Biochemist: The target is the Helicobacter nucleoid-associated protein BKH40_02755: MFDPKILQNLMGSVQEQIQNYEDEAKNKVFSTKSGGGLVEVKMNGNGEVIDITIDDELLSDKSSLQVLLISAINEANKEVENLKKESAMSKLKDFNLFT

The starting minibinder is: SEELKELVRELAAQARAALKKKNLVKVALIMLFFMQILRELAKEGGDEEDYEYFKRSMIERFKEIIKEIEDEEFREVLEKGLEEVEES

Co-folded model of the target and the binder:
Amino acid sequence: MFDPKILQNLMGSVQEQIQNYEDEAKNKVFSTKSGGGLVEVKMNGNGEVIDITIDDELLSDKSSLQVLLISAINEANKEVENLKKESAMSKLKDFNLFT
Amino acid sequence: SEELKELVRELAAQARAALKKKNLVKVALIMLFFMQILRELAKEGGDEEDYEYFKRSMIERFKEIIKEIEDEEFREVLEKGLEEVEES
């Protein structure tokens, strides 16, 4: 029979790594822009919007503001998915899975 | 052996839940944990039947989970990793 303490230690290590990744992801912030920079959206690695910057010229143009917000947010979501994928791939490489 | 069945079930359930939330890092870490357990089962002078049971059961379950991954590049990396386990 396999030693239960070894299994328990491995389980604890993996859960700690998951928690550390999730904590790190919240602190990783990036931004996307639309309209040549008239709108900027900042998002963290968990997909939470942290900040939105809007050029004052757009505040009187609701239709353009809406279009540019949608564009920047959709692009930010794509970047979050890319970051998650890259982090997952990096974990596999760091573990020497394919060496 | 009954402890191994419960572990396999739990790991597969956690991986499926992580995939539904698109938490690809957690899927990767659970697969790496499966491989760590497999290495420990091979080292400890443990029961070869437990090793083969755990290996085959986890491979079967992870093949199903990997088929549901939408990102082709991530899916292929995991498939390659699983194939290497099968060949060991």
């Amino acid at each position: 029979m396999f030693d239960p303490k070894i299994l328990q230690n491995l389980m604890g290590s993996v859960q700690e790594q998951i928690q550390n990744y999730e904590d790190e992801a919240k602190n990783k912030v990036f931004s996307t822009k639309s309209g040549g920079g008239l709108v900027e959206v900042k998002m963290n690695g968990n997909g939470e919007v942290i900040d939105i910057t809007i050029d004052d010229e757009l505040l009187s143009d609701k239709s353009s503001l809406q279009v540019l917000l949608i564009s920047a947010i959709n692009e930010a979501n794509k970047e979050v998915e890319n970051l998650k994928k890259e982090s997952a791939m990096s974990k596999l490489k760091d573990f020497n899975l394919f060496t | 052996s009954e402890e191994l069945k419960e572990l396999v079930r739990e790991l597969a359930a956690q991986a499926r839940a992580a995939l539904k939330k698109k938490n690809l890092v957690k899927v990767a870490l659970i697969m790496l944990f499966f491989m760590q357990i497999l290495r420990e089962l091979a080292k400890e002078g443990g029961d070869e039947e437990d090793y083969e049971y755990f290996k085959r059961s986890m491979i079967e379950r992870f093949k199903e989970i990997i088929k549901e991954i939408e990102d082709e590049e991530f899916r292929e990396v995991l498939e390659k990793g699983l194939e290497e386990v099968e060949e060991s």

Structural biologist: Every structure and binding verdict here is predicted, not measured.

Biochemist: Does E3L with E44K do anything to binding?

Structural biologist: Not really, the prediction is neutral. The starting design, our parent, has no reliable placement on the target. In the mutant's helix 1, Leu3 meets target Pro4 and Leu7, while Lys44 in helix 2 only grazes the target's N-terminus. Neither swap is kept.

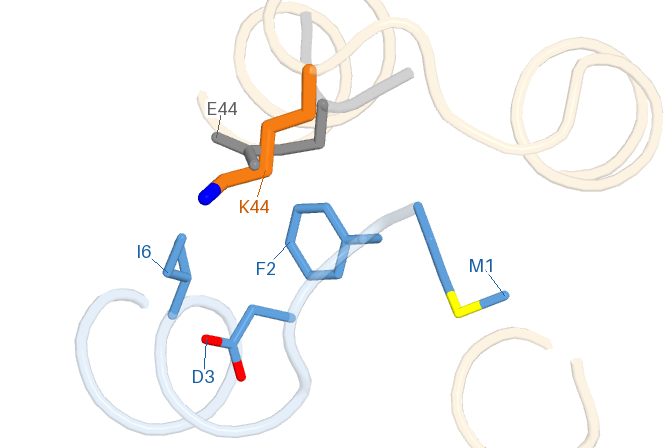
E44K near target Met1, Phe2, Asp3 and Ile6, with the old side chain gray, the new one orange and target residues blue. Throughout, dashed lines are the polar contacts of just the one model drawn; the text goes by what most predictions agree on, which may be fewer bonds.

Biochemist: What consequence does E40A with E73D have?

Structural biologist: Predicted binding becomes weaker. An acid is removed from helix 2 and another shortened in helix 4, but neither design docks convincingly, so contacts cannot explain it.

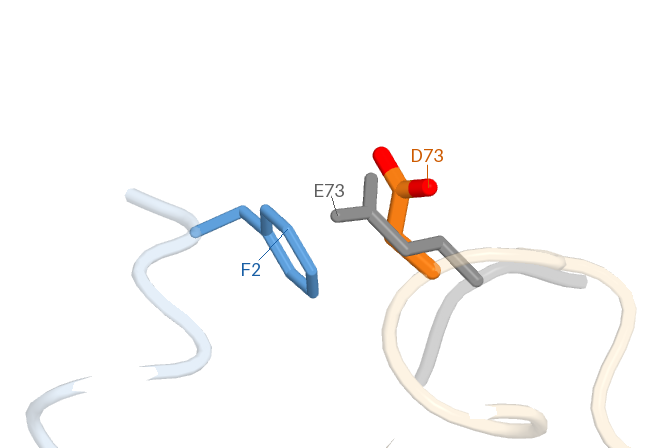
E73D and target Phe2, with the old binder overlaid on the new pose.

Biochemist: Characterise the effect of E3R with N23W.

Structural biologist: Neutral: modelled binding is about the same. Reversing a charge in helix 1 and adding a loop aromatic leaves the placement uncertain.

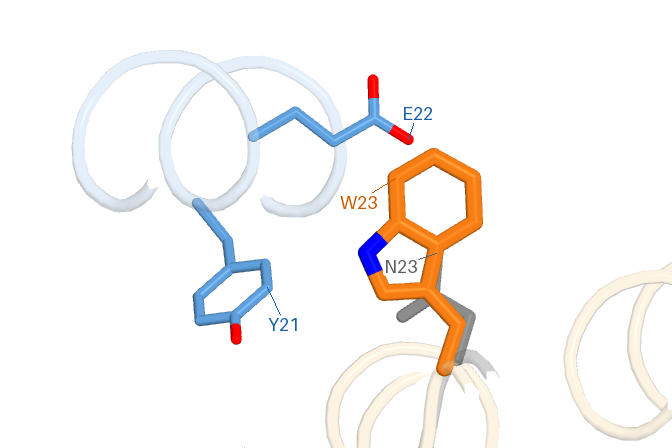
N23W with target Tyr21 and Glu22.

Biochemist: Does the E73M, G81H mutant bind more tightly than the parent?

Structural biologist: No, less tightly, by prediction. Both swaps lie in helix 4, and without a dependable pose I cannot say why.

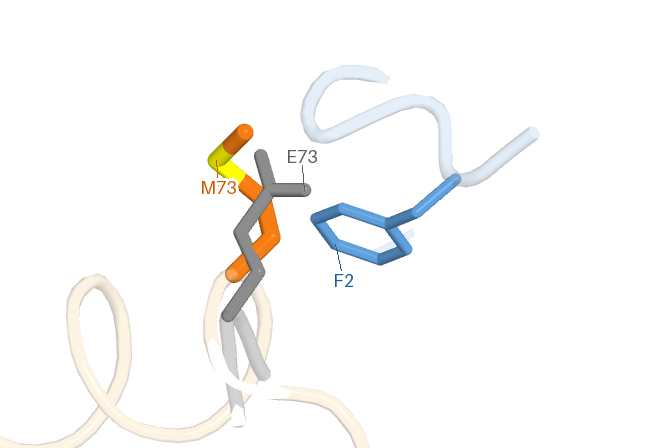
E73M and target Phe2, with the old binder overlaid on the new pose.

Biochemist: Does L24W with L41R change binding at all?

Structural biologist: Not appreciably, in the prediction. In helix 2, Trp24 hydrogen-bonds to target Glu81 and lies against Lys84 and Lys85, while Arg41 finds no consistent partner. The starting design remains the parent.

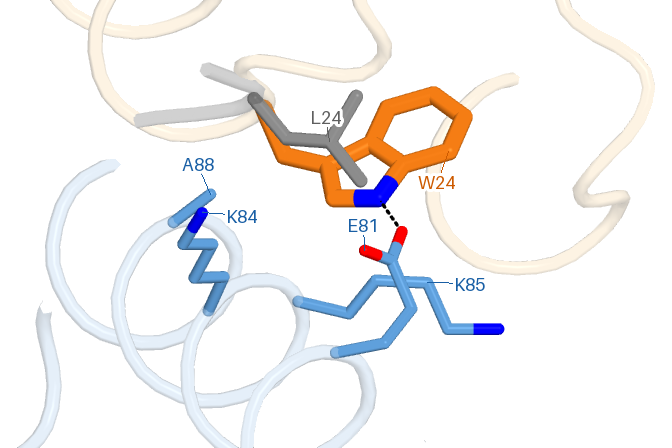
L24W with target Glu81, Lys84, Lys85 and Ala88.

Biochemist: What does F33N with E73D do to binding?

Structural biologist: Predicted binding becomes stronger, and this becomes the parent. The binder now has a defined pose, with Asn33 in helix 2 against target Val14 and Asp73 forming a salt bridge to target Lys85. E73D fared worse alongside E40A, so its companion seems to matter.

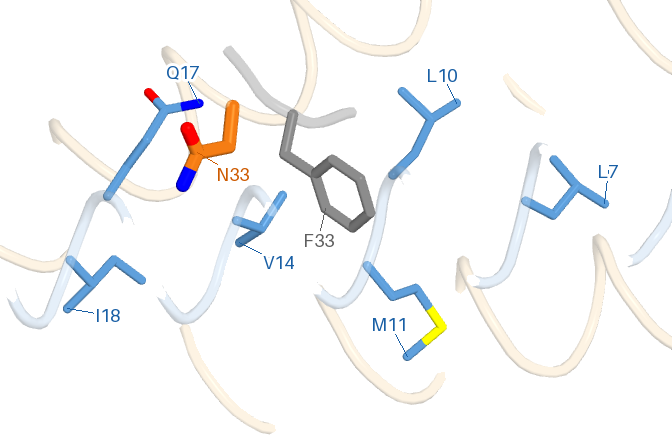
F33N among target Leu10, Val14, Gln17 and Ile18.

Biochemist: How would you characterise Q36R with D50E?

Structural biologist: Very unfavourable: computed binding suffers badly. The parent's Gln36, in helix 2, hydrogen-bonds to target Gln17 and touches Phe95, while its Asp50, in helix 3, meets target Phe2. With both lengthened, the pose becomes unreliable; perhaps arginine fits poorly in this arrangement.

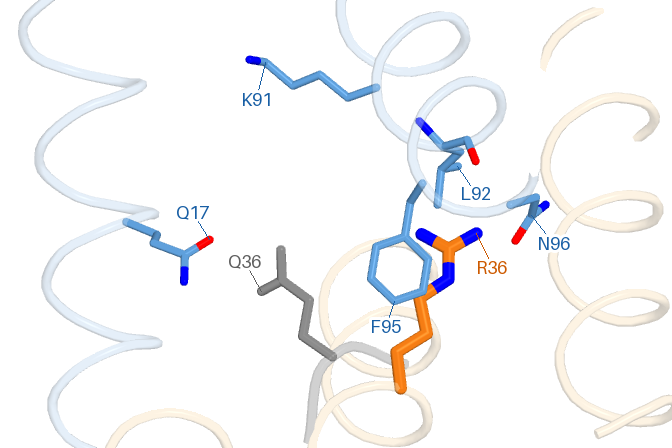
Q36R near target Gln17 and Phe95, overlaid on the parent's pose.

Biochemist: Does L24K with L41I give tighter binding than the parent?

Structural biologist: No, the prediction is far weaker, with no trustworthy pose. Binder Leu24 has no regular partner to lose, but Leu41 rests against target Phe2. I suspect isoleucine's branching near the backbone disturbs that fit.

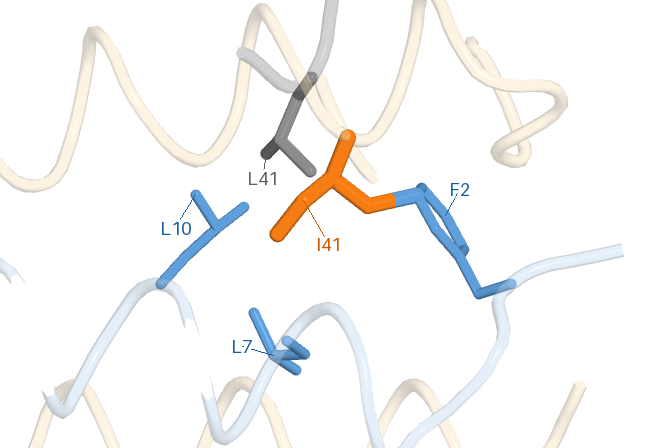
L41I with target Phe2, Leu7 and Leu10.

Biochemist: Does L4Q with L41F affect binding?

Structural biologist: Yes, it greatly weakens predicted binding and unsettles the pose. The parent's Leu4, in helix 1, covers target Phe2 and Leu7, and its Leu41 shares Phe2. Polar glutamine and bulky phenylalanine could each spoil this hydrophobic cluster.

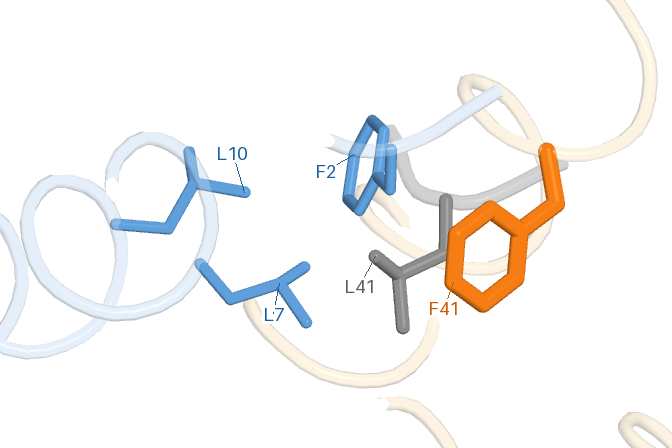
L41F with target Phe2, Leu7 and Leu10.

Biochemist: What follows from V25A with F74E?

Structural biologist: Modelled binding becomes much weaker, and the docking uncertain. In the parent, Val25 in helix 2 nestles against target Tyr21, Lys84 and Ala88, and Phe74 in helix 4 against Lys85. Shrinking one and charging the other probably removes useful nonpolar surface.

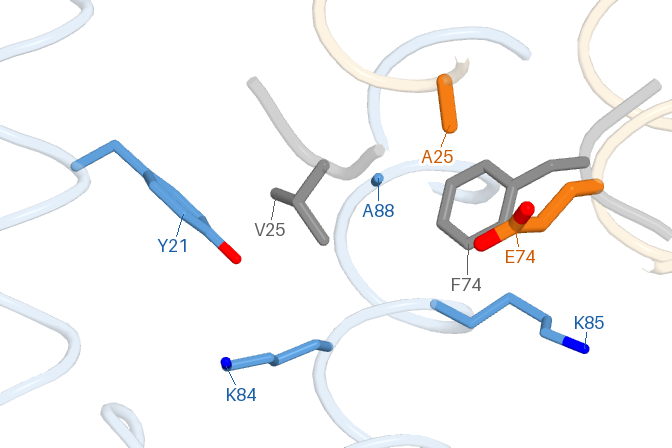
V25A and F74E near target Tyr21, Lys84, Lys85 and Ala88, overlaid on the parent's pose.

Biochemist: Characterise L29I with M35G.

Structural biologist: Favourable: predicted binding improves, giving a new parent. In helix 2, Ile29 keeps leucine's contact with target Tyr21 and adds Lys91, while binder Val25 gains target Ser87 and Lys91. Gly35 gives up methionine's contact with target Phe95 and only skims Leu97; binder Gln36 and Arg39 lose Phe95 too. The helix may be settling differently, though neither swap can be credited alone.

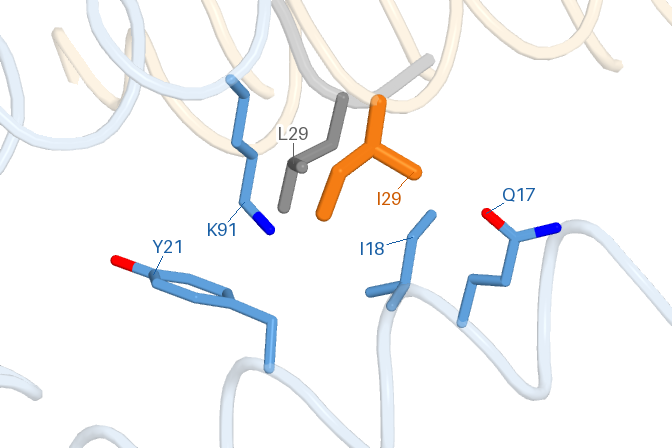
L29I with target Gln17, Ile18, Tyr21 and Lys91.

Biochemist: Does the L24Y, D47W mutant bind more tightly?

Structural biologist: No, it is predicted to bind less tightly. Tyr24 adds target Glu81, with a hydrogen bond, and Lys84 to leucine's Lys85 contact. Loop residue Trp47 leans on target Met1 and Phe2, which aspartate only brushes. But binder Lys26 loses target Tyr21 and its salt bridge to Glu22, which may outweigh the gains.

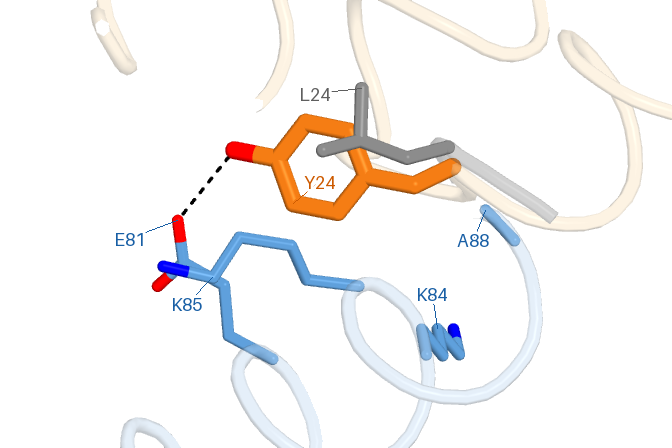
L24Y with target Glu81, Lys84, Lys85 and Ala88.

Biochemist: Does G35A with D71R do anything to binding?

Structural biologist: Yes, computed binding falls sharply and the pose is no longer dependable. The parent's Gly35 hardly reaches target Leu97, whereas its loop residue Asp71 forms a salt bridge with target Lys85. Arginine would bring like charges together, the likelier cause, although alanine is not tested separately.

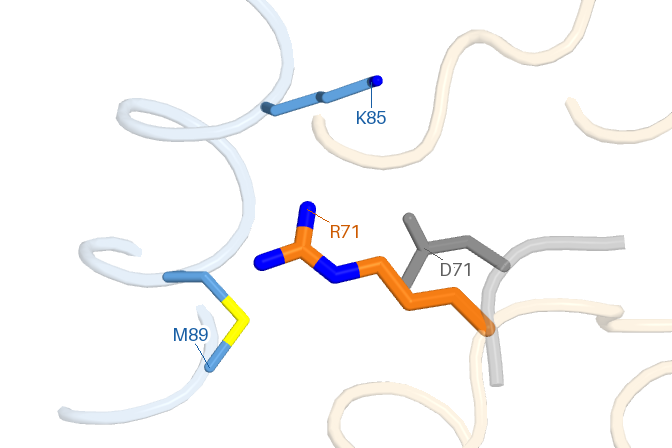
D71R with target Lys85 and Met89.

Biochemist: What consequence does Q36R with D50E have on this parent?

Structural biologist: Predicted binding becomes stronger, and both swaps are kept. Gln36 here has no stable partner, whereas Arg36 hydrogen-bonds to target Ser13. Glu50 keeps aspartate's contact with target Phe2, hydrogen-bonds to its backbone and reaches Met1, while binder Asp47 gains a hydrogen bond to that methionine's backbone. The same pair was very costly before L29I and M35G, which may have freed position 36 for a new role.

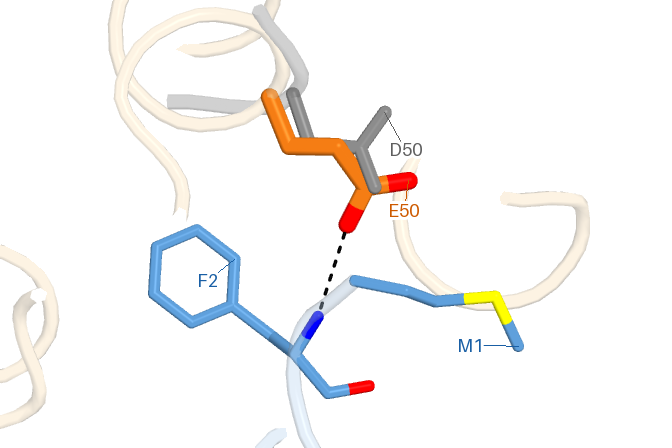
D50E with target Met1 and Phe2.

Biochemist: Characterise the effect of R36Q with D47E.

Structural biologist: Unfavourable: modelled binding suffers. Gln36 loses arginine's bond to target Ser13 and just grazes Gln17. Glu47 loses aspartate's bond to the target's Met1 backbone and scarcely meets Met1 or Phe2. Side-chain reach plausibly matters at both sites.

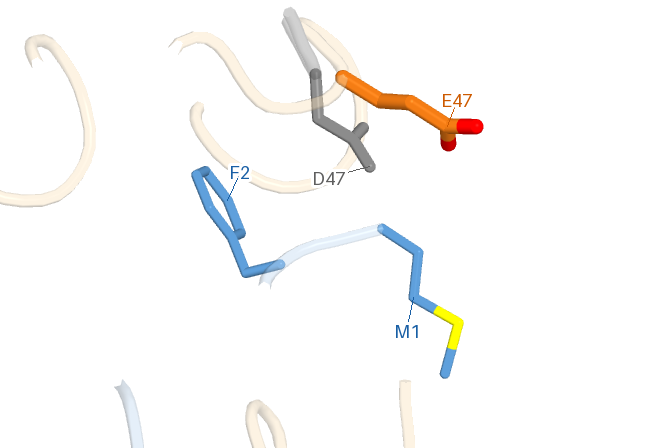
D47E with target Met1 and Phe2.

Biochemist: Does the Q14S, L24K mutant bind more tightly than the parent?

Structural biologist: Yes, more tightly by prediction, so it becomes the parent. Ser14 in helix 1 gives up glutamine's hydrogen bond to target Gln15. Lys24 lies along target Lys85, where leucine only brushes Ala88. Other contacts are lost, so the gain is hard to explain. It does cast more suspicion on L41I in the earlier pairing with L24K.

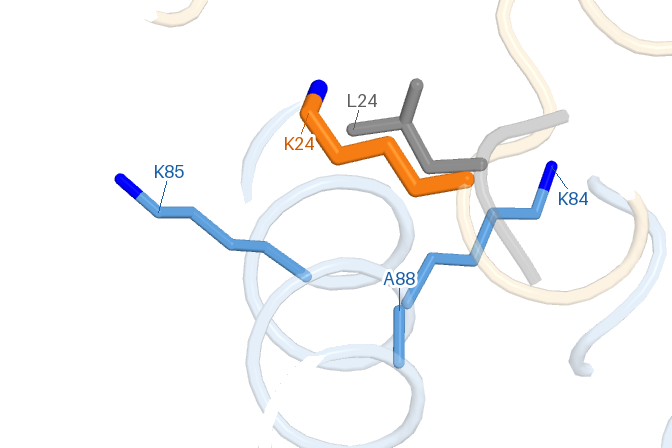
L24K with target Lys84, Lys85 and Ala88.

Biochemist: Does E44Q with G81F make any difference?

Structural biologist: Yes, it weakens predicted binding, so the parent stays. Gln44 touches target Phe2 and Ile6, as glutamate does. Phe81 reaches target Leu92 and Phe95, where glycine only skims Phe98. However, binder Lys24, Val25 and Lys26 lose contact with target Lys85, Lys91 and Glu22, respectively. The added bulk may shift the fit, or the lost charge may matter.

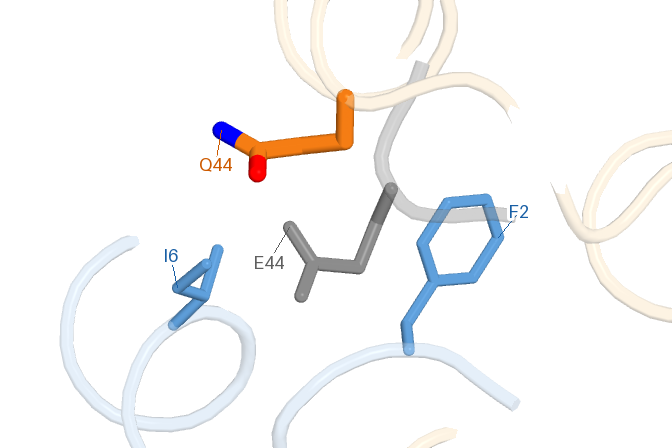
E44Q with target Phe2 and Ile6.

Biochemist: Which design is best overall?

Structural biologist: The one carrying Q14S, L24K, L29I, F33N, M35G, Q36R, D50E and E73D. Its predicted binding is far better than the starting design's, with a confidently modelled interface: SEELKELVRELAASARAALKKKNKVKVAIIMLNFGRILRELAKEGGDEEEYEYFKRSMIERFKEIIKEIEDEDFREVLEKGLEEVEES

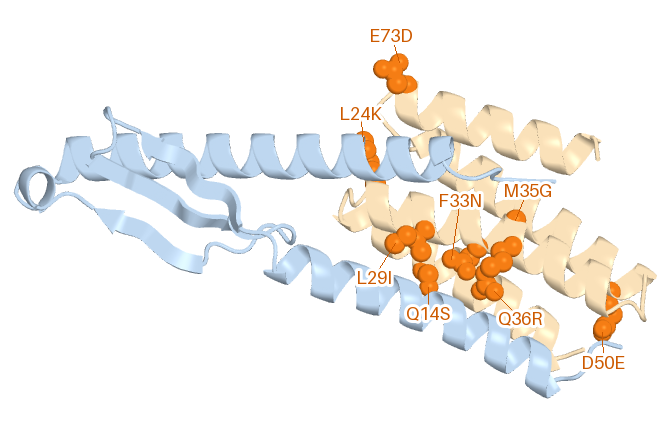
The final complex, with the target pale blue, the binder pale orange and changed side chains as orange spheres.

Biochemist: What does this target want from a binder?

Structural biologist: The predictions favour a hydrophobic core with polar partners around it. Binder Leu4, Leu7, Leu11, Ile37 and Leu41 cover target Phe2, Leu7, Leu10, Met11 and Val14. Binder Val25 and Ile29 meet target Tyr21 and Lys91. Binder Leu32, Phe34, Phe74, Val77 and Leu78 cover the target's stretch from Ala88 to Phe98.

The favoured polar partners are binder Asp71 and Asp73 for target Lys85, Lys26 for target Glu22, and Asn33 for target Gln17. With binder Ile29 and Gly35 present, Arg36 suits target Ser13, and binder Asp47 and Glu50 suit the target's N-terminal backbone.

Since every swap comes paired, the cautions are inferences. The predictions argue against replacing binder Leu41, putting polar residues at 4 or 74, shrinking Val25 or making 71 positive. Aromatics at binder positions 24, 47 or 81 add local contacts without improving predicted binding, so judge each swap by the whole interface.